The starting design was an antibody Fv whose loops sat against a mostly helical face of a YueH-like protein from Bacillaceae. Every structure and binding effect described here was computed, not measured.

Target: MKTRKSVVDGHELKIFLHENKKEELVLIAIPELEWSYALTYEEISNDFALLTESRMKERGIDSHEAAGFALRLLQWIREM

Starting design: VH: EVTLKESGPALVKPTQTLTLTCTFSGFSLNNAVVYVGWIRQPPGKALEWLANILSSDTKYYNPSLKNRLTISKDTSKNQVVLTMTNMDPVDTATYYCARGELLAFDVWGQGTMVTVSS VL: DIQMTQSPSSLSASVGDRVTITCLASEDIYDELAWYQQKPGKAPKLLIYAADKLQSGVPSRFSGSGSGTDYTLTISSLQPEDFATYYCQQTNLTKTTFGGGTKVEIK

Predicted structure:
Amino acid sequence: MKTRKSVVDGHELKIFLHENKKEELVLIAIPELEWSYALTYEEISNDFALLTESRMKERGIDSHEAAGFALRLLQWIREM
Amino acid sequence: EVTLKESGPALVKPTQTLTLTCTFSGFSLNNAVVYVGWIRQPPGKALEWLANILSSDTKYYNPSLKNRLTISKDTSKNQVVLTMTNMDPVDTATYYCARGELLAFDVWGQGTMVTVSS
Amino acid sequence: DIQMTQSPSSLSASVGDRVTITCLASEDIYDELAWYQQKPGKAPKLLIYAADKLQSGVPSRFSGSGSGTDYTLTISSLQPEDFATYYCQQTNLTKTTFGGGTKVEIK
Repeated sequence: MKTRKSVVDGHELKIFLHENKKEELVLIAIPELEWSYALTYEEISNDFALLTESRMKERGIDSHEAAGFALRLLQWIREM
Repeated sequence: EVTLKESGPALVKPTQTLTLTCTFSGFSLNNAVVYVGWIRQPPGKALEWLANILSSDTKYYNPSLKNRLTISKDTSKNQVVLTMTNMDPVDTATYYCARGELLAFDVWGQGTMVTVSS
Repeated sequence: DIQMTQSPSSLSASVGDRVTITCLASEDIYDELAWYQQKPGKAPKLLIYAADKLQSGVPSRFSGSGSGTDYTLTISSLQPEDFATYYCQQTNLTKTTFGGGTKVEIK
């Protein structure tokens, strides 16, 4: 399991990432967003970036900062 | 193979608007993990970031130049366009477009020299 | 607004020397840092991304290290082809900032 940190709209986020290669999925947990997701490799796309951005906006995060973070999250997933 | 190429005028007069086009191949801006940025470099000086555009059409601008810059894309043509208003001789520079992936500019165009003079 | 202070602005070294270039951010950038090499008349070339990750095709003598505000590019054994200017970049997409550059000259 990997842990990442990021500051988004003045808030420090801790991101937990766990890859299950047999199931071809990544488990994502971001406690500060009260959010977790089981992402399949096929779901690594614009749709997941939009889903991430939408969740962050629901938590009052600025839309420009949310868009940037969504792309960064996808990058961390690809690096696994 | 991924390539980018900048095109536009080599000479611009002061106060005119510069329009630069980045034409790319080997990738598409409908991929969430890629973006295109513009960077310039005055002769003998450091790199200066200008703008980024994401596949979502989200746009980011250098704050010191924000009121002079417009970035746009045409995904069907594999093009990104930068417009910079009110050009001045201090804006003389080589202008690069580059692909962003994994939080870095991993492929750059060759650059195009733009001279601003009377 | 994040400022990137790169040092030294220039250096001279011999083939085989270990070269260290430093990049200081005005605040924590959480490993969001890249290093580029630029030779005269050429576009920059990515060397290091995410502070310490080597780009494909880059020789293993290049390495990145650091965290928080202090980041370092190291060339373990300088080669003649390493004569270039090096730039660090804070890679936050909402506000991207380059360092001022370090010119490396071969003695």

H: and L: mark the binder's heavy and light chains, target residues have no prefix, and numbering is sequential along each chain. H:Tyr35, H:Leu54 and L:Leu93 gathered around Leu71, while H:Leu102 and H:Leu103 lay against Gln75. Salt bridges joined H:Glu101 to Arg78 and L:Glu32 to Arg72. Each variant was compared with the parent sequence, the best design up to that point.

The first variant combined H:Leu102Tyr, H:Leu103Trp and L:Glu32His. Both leucines had made backbone hydrogen bonds to Gln75, and the glutamate had paired with Arg72. Per the model, binding moved downward. No reliable pose emerged, but crowding or loss of the charge pair may have contributed.

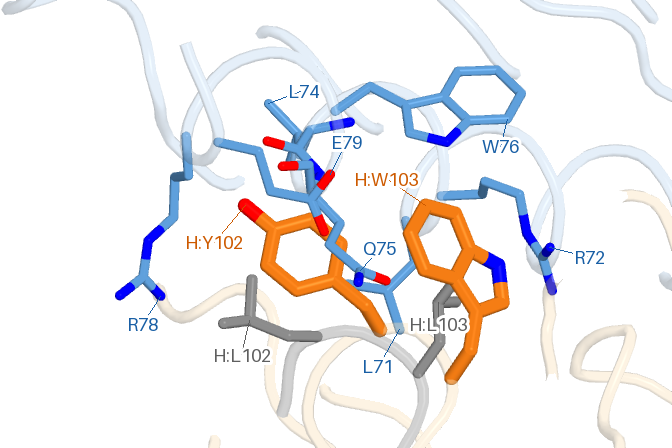
H:Leu103Trp and H:Leu102Tyr overlaid on the parent pose near Arg72, Gln75 and Arg78, with old side chains gray, new ones orange and target residues blue. Only one of the repeated predictions is pictured each time, with dashes for its possible hydrogen bonds; the discussion ignores those that don't recur across predictions.

H:Ala32Gln and H:Leu103Trp replaced residues touching Asn46 and the Arg72/Gln75 patch, respectively. The predicted verdict was an impaired binder. Its placement was uncertain, though tryptophan may have been too bulky.

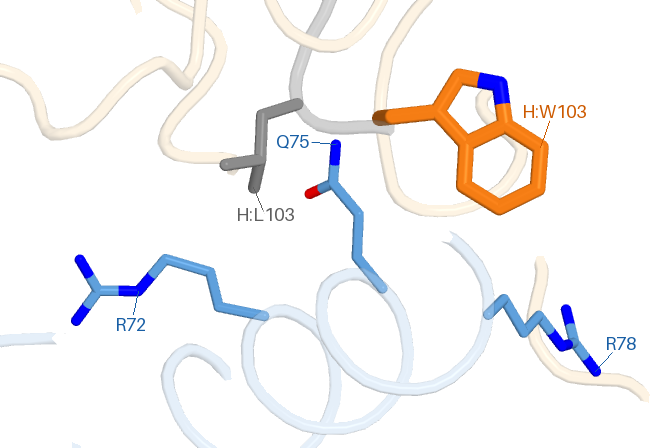
H:Leu103Trp beside Arg72, Gln75 and Arg78.

H:Asn31Tyr and L:Asn92Asp changed residues that had only grazed Asn46 and Arg72, respectively. This binder was predicted to underperform the parent sequence. It had no dependable pose, and those faint contacts did not explain the result.

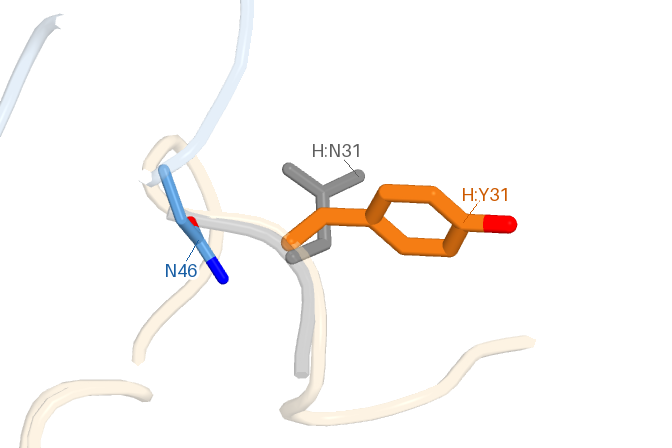
H:Asn31Tyr beside Asn46.

H:Leu103Tyr, L:Tyr30Ile and L:Glu32Tyr altered both side chains resting on Arg72, plus the tyrosine touching Val7. The computed call on binding was unfavorable. New contacts could not be assigned, but the Arg72 salt bridge was no longer possible, a plausible cost.

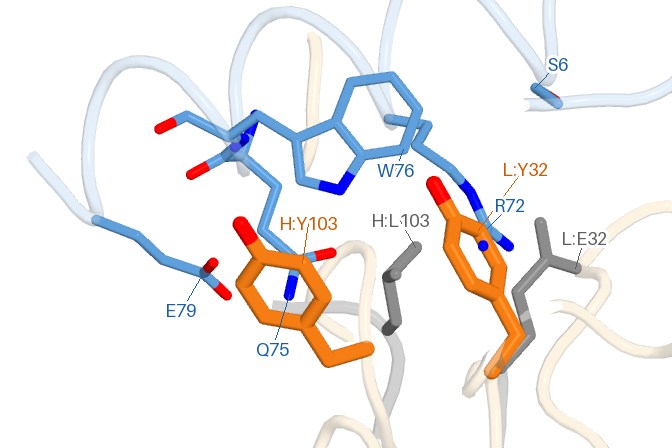
H:Leu103Tyr and L:Glu32Tyr overlaid on the parent pose near Arg72, Gln75 and Trp76.

H:Tyr35Phe and H:Leu54Val trimmed two side chains that met Leu71. Predicted affinity held about steady, and the parent sequence was kept. Both new residues only skimmed Leu71, suggesting some tolerance for looser hydrophobic packing there.

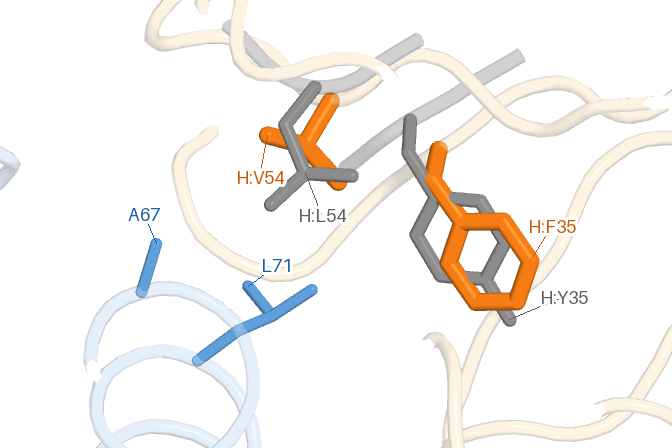
H:Leu54Val and H:Tyr35Phe near Ala67 and Leu71.

H:Leu103Asp and L:Lys53Tyr replaced the leucine against Arg72 and Gln75 and the lysine against Glu79. With these replacements made, the parent sequence was expected to remain the better binder. The pose was unresolved; adding an acid and removing a base near Glu79 may have been electrostatically costly.

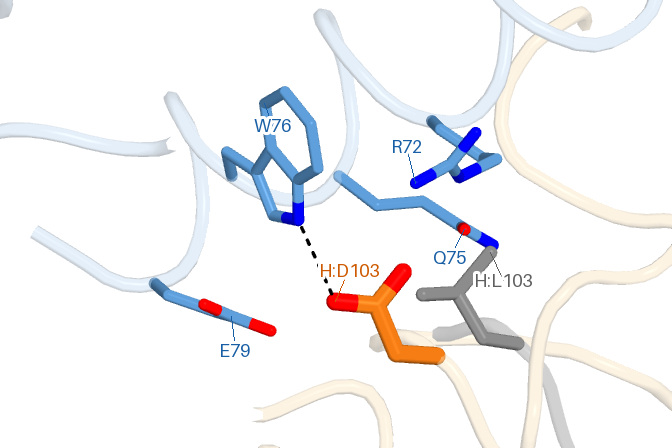
H:Leu103Asp among Arg72, Gln75, Trp76 and Glu79.

H:Ser55Asp, at a position without lasting target contact, came with L:Glu32Arg, at the Arg72 salt bridge. Modelled binding moved downward. No trustworthy pose was found, but an arginine facing Arg72 would probably be repelled.

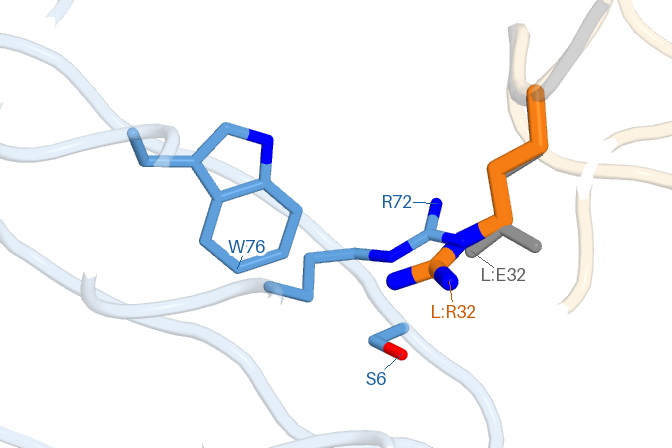
L:Glu32Arg overlaid on the parent pose near Ser6, Arg72 and Trp76.

H:Asn31His and L:Lys53His changed a residue brushing Asn46 and one leaning on Glu79. The computed verdict was a weaker binder. Its placement was unsettled, though losing the positive charge beside Glu79 may have mattered.

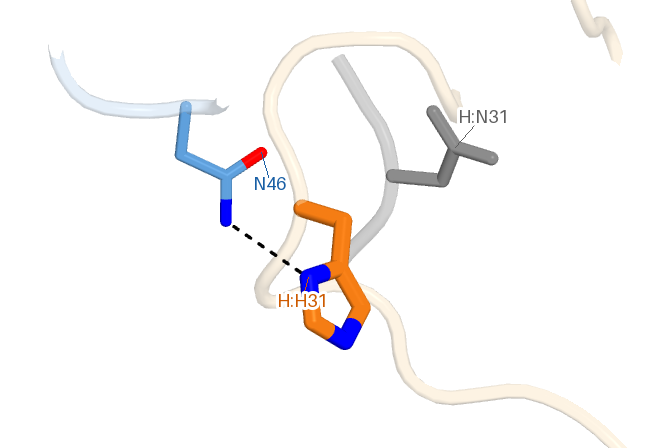
H:Asn31His beside Asn46.

H:Thr58Ile and L:Leu93Pro replaced a threonine against His64 and Ala67 and a leucine against Leu71. This binder was predicted to outbind the parent sequence by a wide margin, and both replacements were carried forward. The new residues kept the same partners, while H:Leu102 took over the Leu74 contact from H:Val33. Isoleucine may have offered a better nonpolar surface and proline may have stiffened its loop, but neither was tested alone.

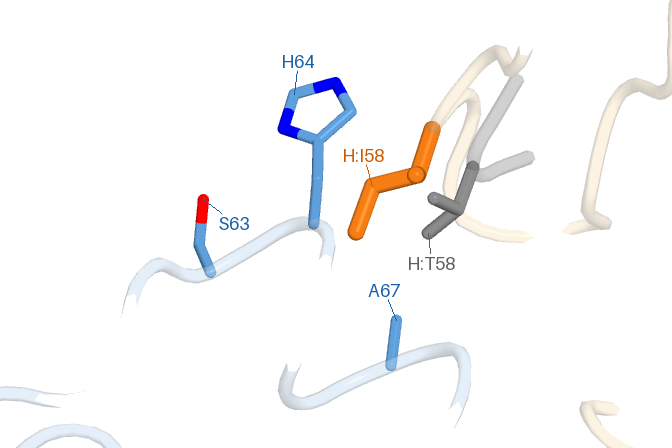
H:Thr58Ile beside Ser63, His64 and Ala67.

H:Ala32Gly and H:Leu102Val shortened the alanine at Asn46 and a leucine that now spanned Leu71, Leu74, Gln75 and Arg78. The predicted effect on binding was roughly neutral, and neither was kept. Glycine only grazed Asn46, valine only grazed Gln75, and the Arg78 salt bridge was lost. New light-chain contacts with Arg4 and Trp76 may have compensated.

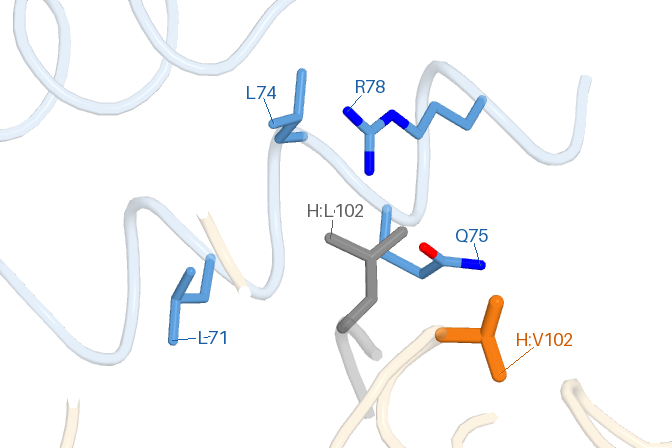
H:Leu102Val among Leu71, Leu74, Gln75 and Arg78.

H:Leu54Tyr and L:Glu32Phe put rings in place of a leucine on Leu71 and the glutamate paired with Arg72. Predicted affinity declined. Tyrosine still met Leu71, and phenylalanine spread over Arg72, Gln75, Trp76 and Glu79, but H:Tyr35 left Leu71 and H:Leu103 left Arg72. The broader contact apparently did not repay these losses and the missing salt bridge.

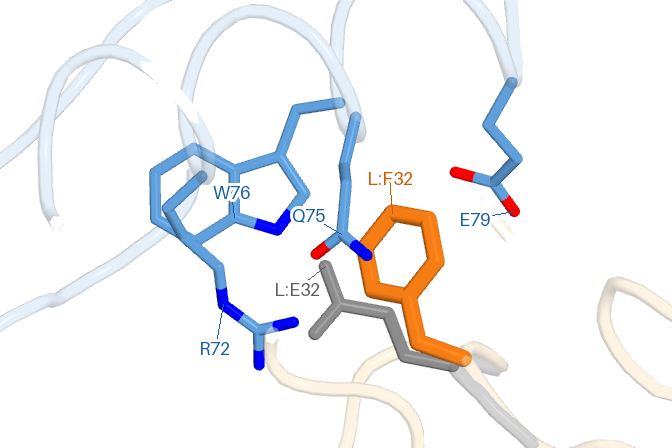
L:Glu32Phe near Arg72, Gln75, Trp76 and Glu79, with the parent overlaid on the variant's pose.

H:Leu102Phe, L:Asp31Pro and L:Ala50Pro changed the leucine reaching from Leu71 to Arg78, an aspartate brushing Arg4 and an alanine against Glu79. With these in place, the parent sequence was still the better predicted binder. Phenylalanine no longer met Leu71, L:Pro31 lost touch with the target, and L:Pro50 stayed on Glu79. Both arginine salt bridges disappeared and L:Glu32 approached the like-charged Glu79, a likely source of the decline.

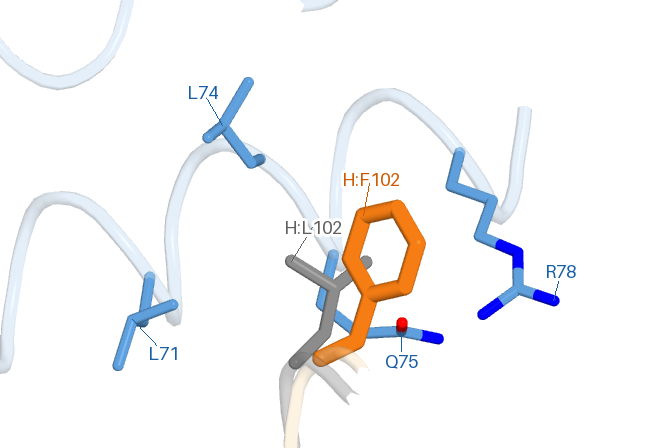
H:Leu102Phe among Leu71, Leu74, Gln75 and Arg78.

H:Ala32His, H:Leu102Glu and L:Tyr30Glu replaced the alanine at Asn46, the same leucine, and a tyrosine then resting on Lys5. Per the model, binding moved upward, and this variant became the parent sequence. Histidine kept Asn46, reached Ala49 and hydrogen-bonded to Glu53, while L:Glu30 made a backbone hydrogen bond to Arg4. H:Glu102 touched only Gln75, and the Arg78 salt bridge was lost. Gains at the edges may have outweighed losses at the centre.

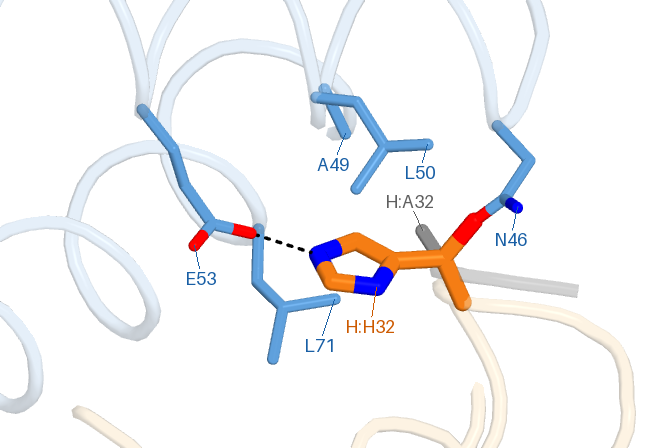
H:Ala32His near Asn46, Ala49 and Glu53.

H:His32Ala and H:Glu102Leu restored the earlier residues, removing the histidine at Asn46, Ala49 and Glu53 and the glutamate at Gln75. The predicted verdict was an improved binder, and both replacements were kept. Alanine retained the backbone hydrogen bond to Asn46, and leucine covered Leu74, Gln75 and Arg78. The Arg78 salt bridge returned, as did the contacts of H:Tyr35 and L:Pro93 with Leu71, probably strengthening the centre. Only L:Tyr30Glu now distinguished this design from the H:Thr58Ile/L:Leu93Pro variant, implying that it helped, perhaps because an acid suited the basic Arg4 and Lys5.

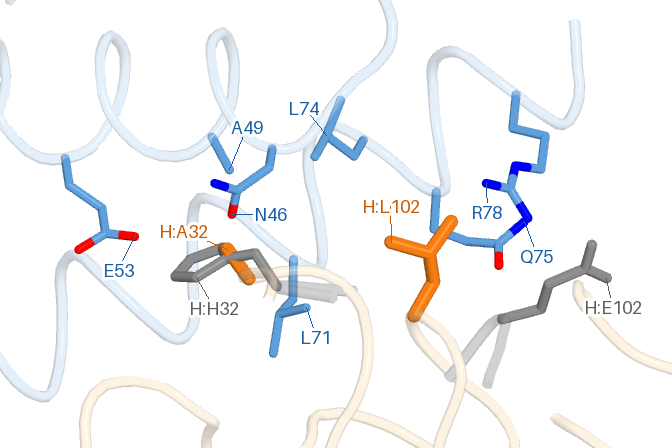
H:His32Ala and H:Glu102Leu near Asn46, Glu53, Leu74, Gln75 and Arg78.

H:Ile58Leu and H:Leu103Ser changed the isoleucine on His64 and the leucine against Leu71, Arg72 and Gln75. This binder was predicted to fall far short of the parent sequence. H:Leu58 met Ala67 instead, and serine hydrogen-bonded to Glu79. H:Leu102 lost its packing against Leu74 and Gln75, as did L:Glu32 against Arg72. A loosened centre was the likely cause, though the two replacements were not separated.

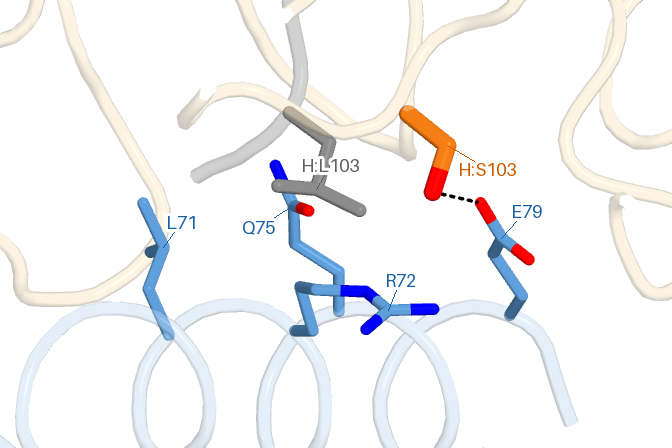
H:Leu103Ser among Leu71, Arg72, Gln75 and Glu79.

The best design overall carried H:Thr58Ile, L:Tyr30Glu and L:Leu93Pro. It was predicted to bind far better than the start, with a confidently modelled interface.

Final design: VH: EVTLKESGPALVKPTQTLTLTCTFSGFSLNNAVVYVGWIRQPPGKALEWLANILSSDIKYYNPSLKNRLTISKDTSKNQVVLTMTNMDPVDTATYYCARGELLAFDVWGQGTMVTVSS VL: DIQMTQSPSSLSASVGDRVTITCLASEDIEDELAWYQQKPGKAPKLLIYAADKLQSGVPSRFSGSGSGTDYTLTISSLQPEDFATYYCQQTNPTKTTFGGGTKVEIK

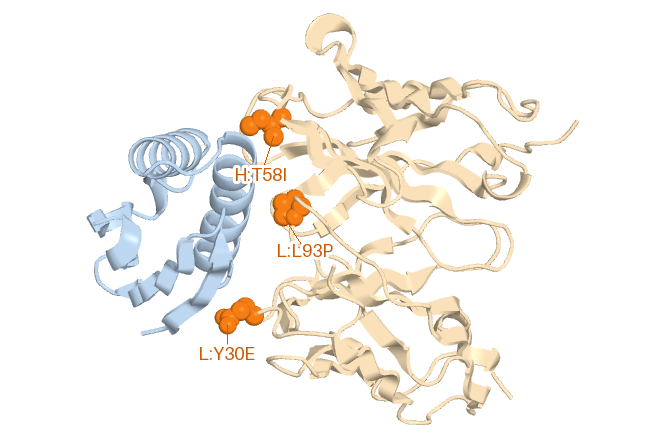
The final complex, with the target pale blue, the binder pale orange and side chains that differ from the start as orange spheres.

The predictions favored hydrophobic cover over the target helix from Leu71 to Arg78, supplied by leucines at H:102 and H:103 and by H:Tyr35, H:Leu54 and L:Pro93 around Leu71. H:Ile58 and H:Tyr60 extended the interface to His64. They also favored acids facing the target's arginines: L:Glu32 at Arg72, H:Glu101 at Arg78 and L:Glu30 near Arg4. Alanine sufficed at H:32, where the hydrogen bond to Asn46 involved the backbone.

Every variant that replaced H:Leu103, L:Glu32, H:Asn31 or L:Lys53, or put an aromatic ring at H:102, was predicted to bind worse. Those were the changes to avoid, although each was tried only alongside other replacements.